# A nanobody against a bacterial Hpt domain

The target was a bacterial protein containing an Hpt (histidine phosphotransfer) domain. The site was mostly helical, with acidic, polar and hydrophobic side chains.

Target sequence: MDLKELGENLGLELDEFVEIVKLFVSTADSDIEKIKNAIWKKDAESASEAAHSLKGSAGNLGFMEMSDIALNAEKNASDNNLTGFEDVTKILTEKLNEVKSLLQKL

Starting nanobody: EVQLVESGGGLVQAGGSLRLSCAASGSVSRILIAGWYRQAPGKQRVVVASINVGGNIDYSNSVKGRFTISRDNAKNTVYLQMNSLKPEDTAVYYCWLFARRQGQYWGQGTQVTVSS

Predicted complex (target, then binder):
């Protein structure tokens, strides 16, 4: 994963892209926490809404692995199926940490 | 100071259409990403549609095929065309944008009410 290349695919200079990626990291952290809380509360609607938010924000930046995982989570939550969502949040957190690591290398 | 002013909301019957506009006033720099959010009574504010500077567009599943986001860079204005409106679309709609080196801004919200 190369932030400069991802930014160039969107027509952005690296510094412009980094600004959006920093915002994404903050909102993605919040969305993952909302999914965790929804698992605790068994609230599939809230899980679906937070997964949708993460799918959209990750997709807008070209983080397609995260976007695809979030899409599947959104679909499953829409069917009132939260099976395996603890593992989903762990994987999403790992992917988000990879993005955070890329920001730190700048 | 940058302010976002939404317009175009109102009361409409189911099946109807509305076009929301969001004009950025003041000295706004290059808009890197913009979107529309909505908040129904008693619900969380959720994203409806977004568009980035590269032209990538995302829609929530509930509005896909019915809503269209667009932007006019010369006017620093973002639009949401809402067709085939349903009572479930009733909410306060908020414009949001992130501008280079200025950060994010939210509009005050515009009410959309869809009657059956």
């Amino acid at each position: 994963m190369d932030l400069k290349e991802l930014g160039e695919n969107l027509g952005l200079e690296l510094d412009e892209f980094v600004e959006i990626v920093k915002l994404f990291v903050s909102t993605a952290d919040s969305d993952i926490e909302k999914i965790k809380n929804a698992i605790w509360k068994k609230d599939a609607e809230s899980a679906s809404e937070a997964a949708h938010s993460l799918k959209g924000s990750a997709g807008n930046l070209g983080f397609m692995e995260m976007s695809d995982i979030a899409l599947n989570a959104e679909k499953n939550a829409s069917d009132n199926n939260l099976t395996g969502f603890e593992d989903v949040t762990k994987i999403l957190t790992e992917k988000l940490n990879e993005v955070k690591s890329l920001l730190q290398k700048l | 100071e940058v302010q976002l002013v939404e317009s175009g909301g109102g009361l409409v019957q189911a099946g109807g259409s509305l076009r929301l506009s969001c004009a950025a006033s003041g000295s706004v720099s290059r808009i890197l990403i913009a979107g529309w959010y909505r908040q129904a009574p008693g619900k969380q504010r959720v994203v409806v549609a977004s568009i980035n500077v590269g032209g990538n567009i995302d829609y929530s599943n509930s509005v896909k095929g019915r809503f269209t986001i667009s932007r006019d860079n010369a006017k620093n204005t973002v639009y949401l065309q809402m067709n085939s409106l349903k009572p479930e679309d009733t909410a306060v709609y908020y414009c949001w944008l992130f501008a280079r080196r200025q950060g994010q801004y939210w509009g005050q919200g515009t009410q959309v009410t869809v009657s059956s």

All complexes were modeled, and all binding outcomes were predicted from those models rather than measured. Residues are numbered sequentially along each chain, without an antibody numbering scheme. Each step altered the best design so far and was compared with it; changes were carried forward only where stated.

## The CDR loops and the acidic patch

Step 1 combined L32G, G54N and R101A. Binder L32 in CDR1 had rested against target E16 and I20, G54 in CDR2 had grazed target L10, and R101 in CDR3 had formed a salt bridge with target D15 and a backbone hydrogen bond with E19. The predicted effect was strongly negative, and the binder could not be placed reliably. Lost packing and charge pairing may both have contributed.

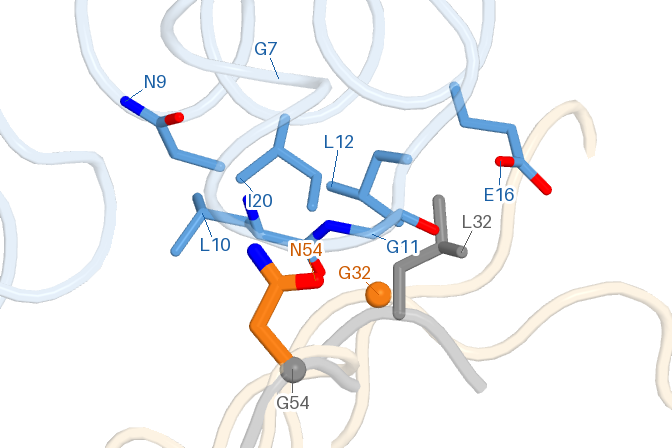
L32G and G54N are shown with old side chains in gray, new ones in orange, and target residues including L10, E16 and I20 in blue. Each close-up shows one of several predicted models, with close polar atoms joined by dashes; only those that persist from model to model count as bonds in the text.

Step 2 made R30S, replacing a CDR1 arginine that had paired with target E16 and hydrogen-bonded to the backbone of target G11. The predicted effect was positive, and the change was kept. S30 made no lasting contact, but binder L32 moved from target E16 and I20 to L12, which binder V53 released. Binder I33 gained packing with target I20, and framework Q44 a hydrogen bond to target K34. The smaller residue perhaps let CDR1 settle more favorably.

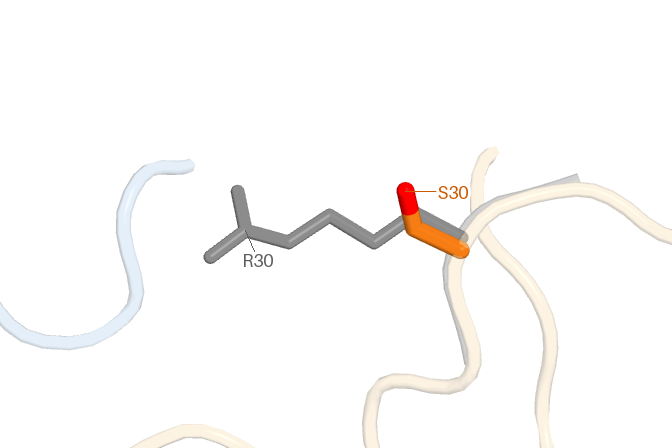
R30S is shown, with no target residue near enough to draw.

## The edges of CDR1 and polar CDR2

Step 3 introduced S50A, N52S and D58E. Binder S50 and N52 had hydrogen-bonded to target N60, while D58 had engaged target H52, K55 and G56. The result was a large negative predicted effect, with no dependable binding pose. Although glutamate preserved the charge, these changes probably disturbed polar contacts that depend on side-chain reach.

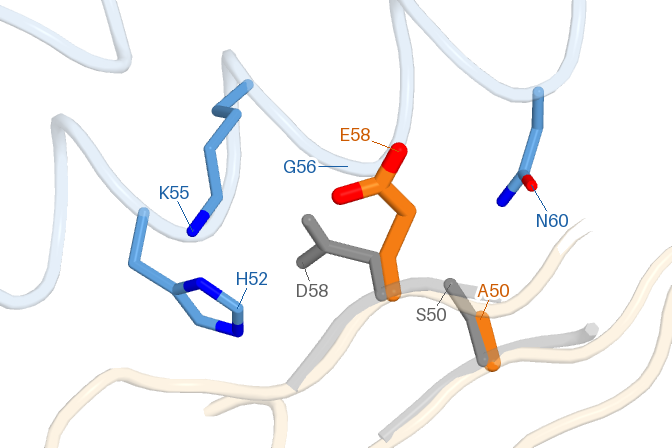
D58E and S50A appear with target H52, K55, G56 and N60.

In step 4, L32Y and I33V altered residues that had touched target L12 and target I20 and N60, respectively, while R100T and R101Q replaced arginines paired with target E16. The predicted effect was sharply negative, leaving the complex uncertain. Removing both positive charges beside an acidic surface was one plausible cause.

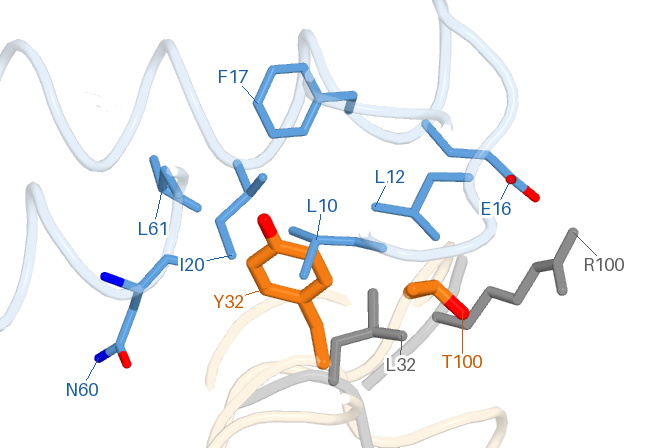
L32Y and R100T appear with target residues including L12, E16 and I20.

Step 5 made V28I at a CDR1 position without persistent target contact. The predicted effect was essentially neutral, and valine stayed. Isoleucine likewise found no partner, which may explain why its extra carbon mattered little.

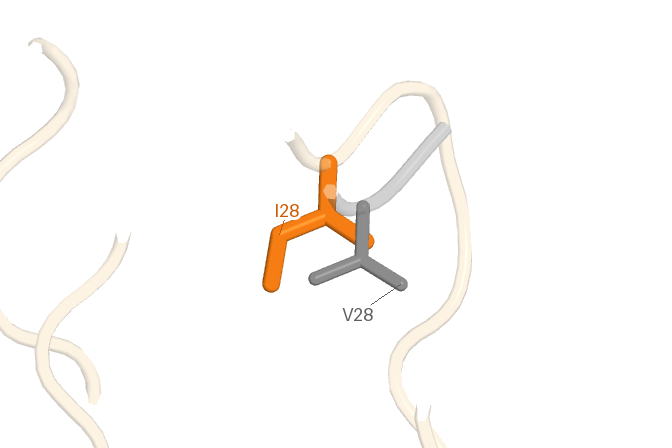
V28I is shown without target residues, none being close by.

Step 6 joined L32H, G54S, D58T and R101F. Binder L32 had contacted target L12, G54 had brushed target L10, and D58 and R101 had formed salt bridges with target K55 and E16, respectively. The changes had a strongly negative predicted effect and gave no reliable pose. Neither threonine nor phenylalanine could supply those charge pairs, a possible source of the loss.

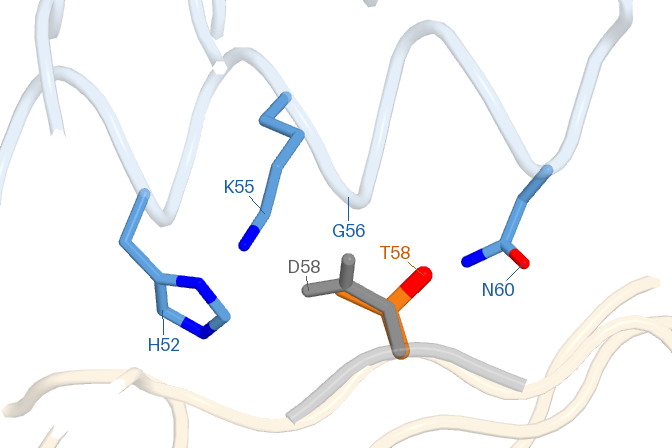
D58T appears beside target H52, K55, G56 and N60.

Step 7 brought I33R, S50P, Y59L and R101K. Binder I33 had lain against target I20 and N60, S50 had hydrogen-bonded to target N60, the Y59 backbone had bonded to target K55, and R101 had paired with target E16. The predicted effect was markedly negative, with no clear placement. A charge beside hydrophobic I20, or a proline distorting the binder's strand, could have been responsible.

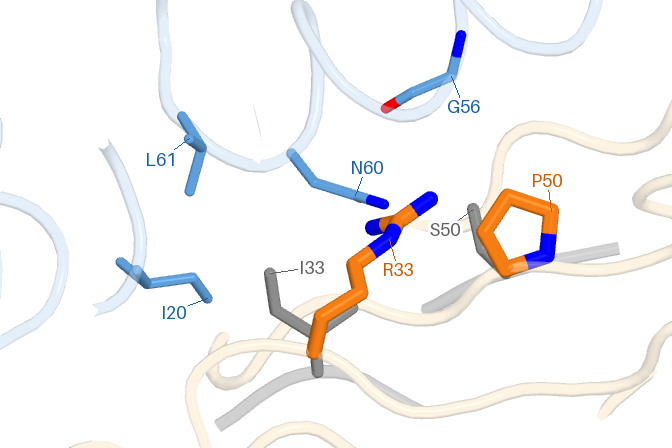
I33R and S50P appear with target I20, G56, N60 and L61.

## CDR2 and CDR3 along the helices

Step 8 comprised N56S, R100K and R101H. Binder N56 had hydrogen-bonded to target N60, and both arginines had paired with target E16. A large negative effect was predicted, and the pose was unresolved. Serine's shorter reach, lysine's different geometry and histidine's largely neutral state may have weakened these interactions.

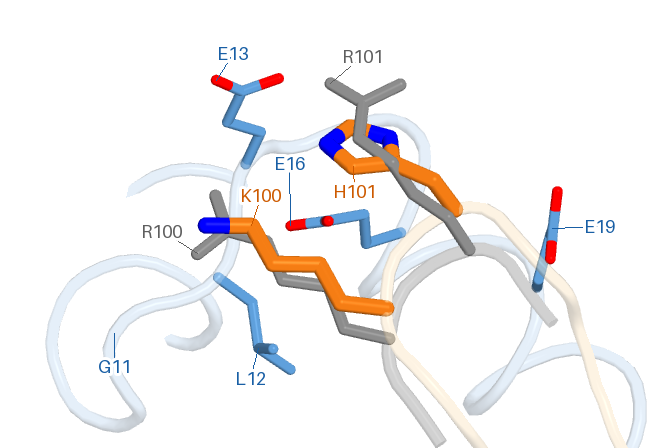
R100K and R101H appear with target residues including E13, E16 and E19.

Step 9 enlarged several side chains through N52R, G54T, N56Q and F98W. The asparagines had bonded to target N60, G54 had skimmed target L10, and F98 had nestled against target E19, I20 and L23. The predicted effect was strongly negative, and no trustworthy complex emerged. The interface may have lacked room for the combined bulk.

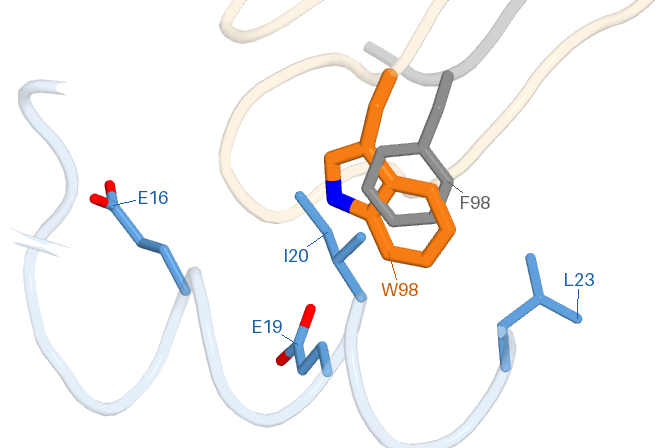
F98W appears with target E16, E19, I20 and L23.

Step 10 combined A34V, N52F and A99I. Neither alanine had made stable target contact, whereas binder N52 had hydrogen-bonded to the backbone of target N60. The predicted effect was positive, and all three changes were retained. F52 lay against target L10, I20, N60 and L61, suggesting that its ring suited this largely hydrophobic patch, although the step did not isolate it. Binder N61 gained a hydrogen bond to target E74, and W96 gained packing with target L23. Binder I33, K43 and Q44 lost their respective contacts with target N60, E45 and K34.

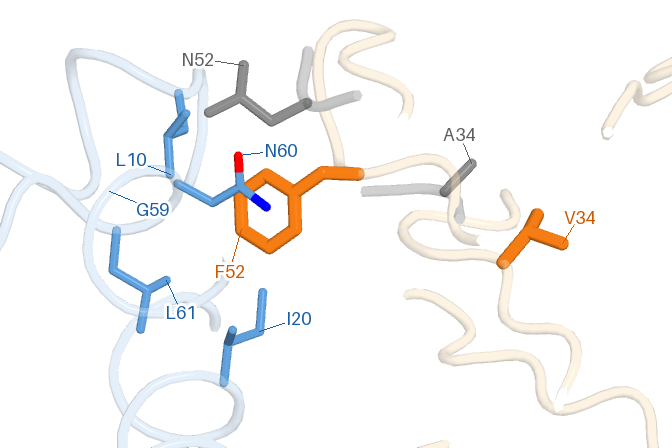
N52F and A34V appear with target L10, I20, G59, N60 and L61.

Step 11 made V28I, Y59E, R100S and Q104E. Binder V28 had lacked a regular partner, the Y59 backbone had by now bonded to target H52, R100 had paired with target E16, and Q104 had lightly touched target L23. Together they had a positive predicted effect and were carried forward. S100 hydrogen-bonded to target E16, E59 kept the backbone bond, and I28 and E104 made no lasting contact. Binder D58 switched its hydrogen bond from target H52 to N60. A salt bridge at position 100 thus seemed dispensable, but the contacts did not clearly explain the gain.

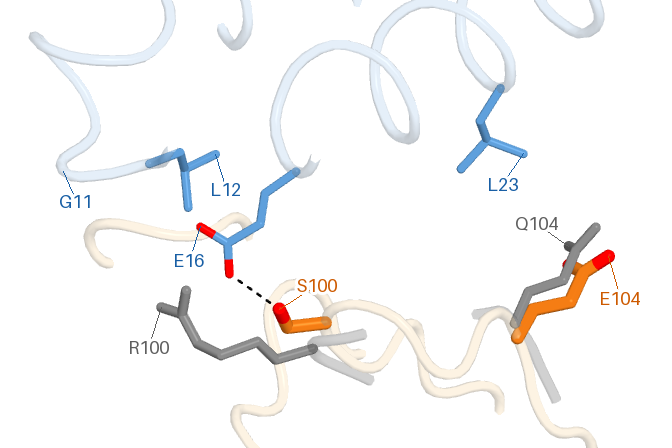
R100S and Q104E appear with target G11, L12, E16 and L23.

## The hydrophobic patch and its acidic rim

Step 12 made F52M alone, replacing the ring that had contacted target L10, I20, N60 and L61. Its predicted effect was strongly negative. Methionine touched only target G56 and N60. Binder V53 gained a backbone hydrogen bond to target N60, and D58 switched back to target H52. The flexible chain apparently could not cover the hydrophobic patch as the broad ring had.

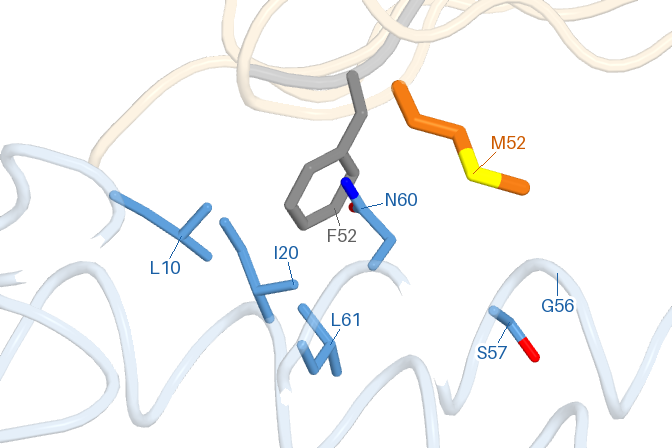
F52M appears with target L10, I20, G56, S57, N60 and L61.

Step 13 introduced D58T, E59W and F98G. Binder D58 had bonded to target N60, the E59 backbone to target H52, and F98 had covered target E19, I20 and L23. The predicted effect was negative by a wide margin, without a credible pose. Removing the ring may have left a gap, though the CDR2 changes could also have mattered.

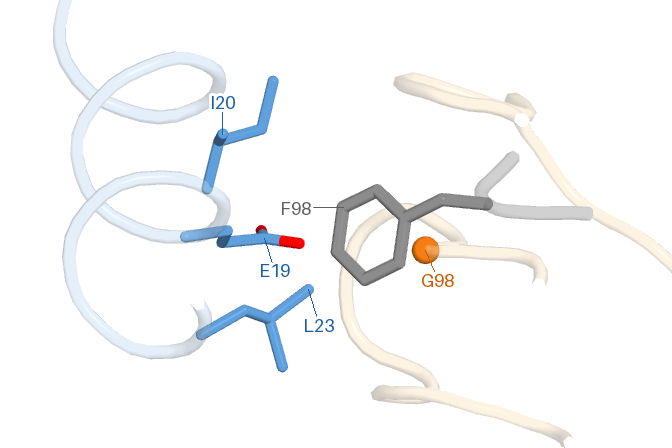
F98G appears with target E19, I20 and L23.

Step 14 combined V34A, F52L, S100P and Q102R. Binder F52 had occupied the hydrophobic patch and S100 had bonded to target E16; V34 and Q102 had no consistent partners. A strongly negative effect was predicted, with the binder's placement uncertain. Loss of the ring and the serine hydrogen bond offered a likely explanation.

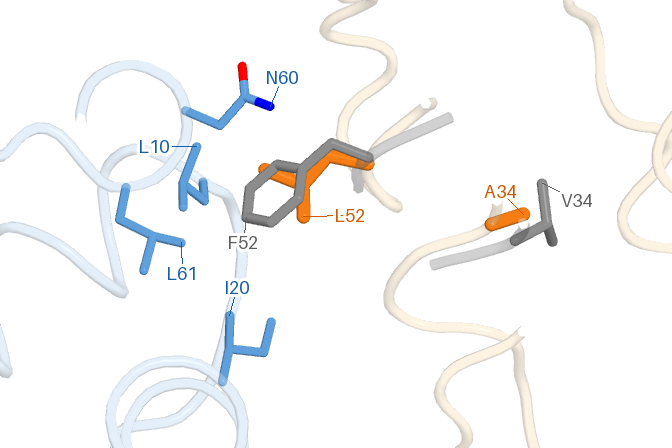
F52L and V34A appear with target L10, I20, N60 and L61.

Step 15 made F52L, V53I and R101K. Beside F52 on the hydrophobic patch, binder V53 had touched target L10 and L12, while R101 had engaged target D15, E16 and E19. The predicted effect was sharply negative, and no reliable complex formed in the model. Hydrophobicity and charge were preserved, so side-chain shape probably mattered.

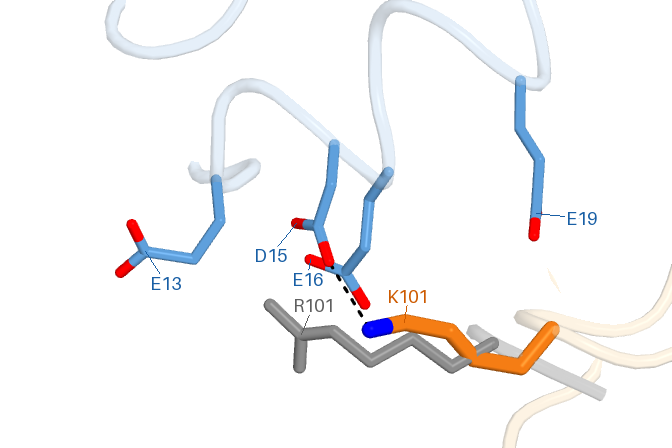
R101K appears with target E13, D15, E16 and E19.

Step 16 made S100P alone, replacing the serine hydrogen-bonded to target E16. The predicted effect was large and negative. Proline still rested against E16, but it has neither a hydroxyl nor a backbone NH to donate a hydrogen bond. That loss, or a stiffened CDR3, probably accounted for the result.

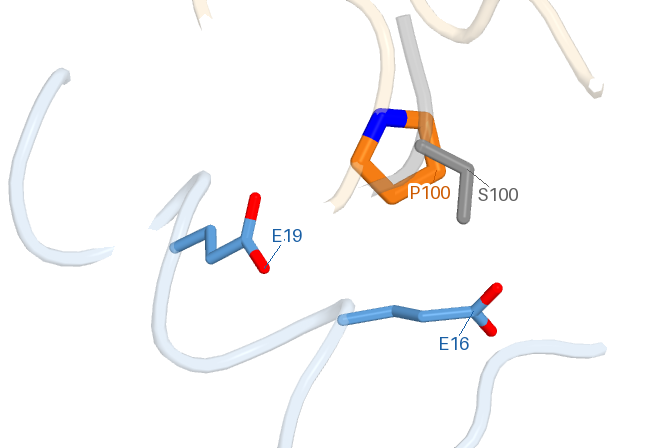
S100P appears with target E16 and E19.

## The whole interface

The best design came from step 11 and carried V28I, R30S, A34V, N52F, Y59E, A99I, R100S and Q104E. It was predicted to be far better than the start, with a confidently modeled interface.

Final nanobody: EVQLVESGGGLVQAGGSLRLSCAASGSISSILIVGWYRQAPGKQRVVVASIFVGGNIDESNSVKGRFTISRDNAKNTVYLQMNSLKPEDTAVYYCWLFISRQGEYWGQGTQVTVSS

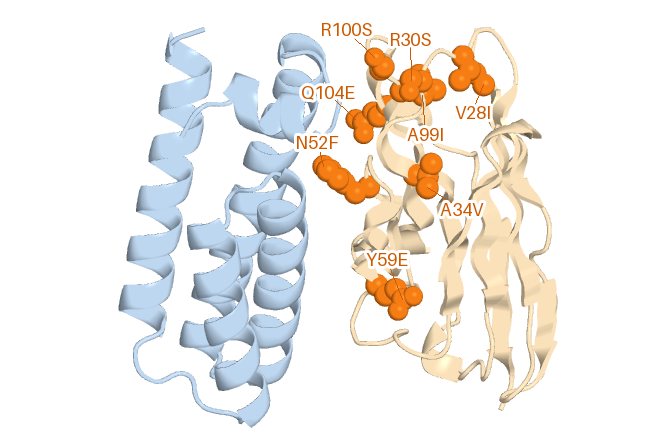
The final complex shows the target in pale blue and the binder in pale orange, with side chains that differ from the start as orange spheres.

The predictions favored a hydrophobic center: phenylalanine at binder position 52 against target L10, I20 and L61, supported by aliphatic I33 and V53, with aromatic W96 and F98 over target L23. Around it they favored binder D58 hydrogen-bonding to target N60, a donor such as serine at position 100 facing target E16, and arginine at 101 beside target D15 and E16.

Single changes argued most directly against methionine at 52 and proline at 100, and for serine over arginine at 30. Every variant that replaced binder D58, F98 or R101 also fared far worse, though always alongside other changes. The predictions therefore favored keeping those residues and treating even conservative substitutions at the interface with caution.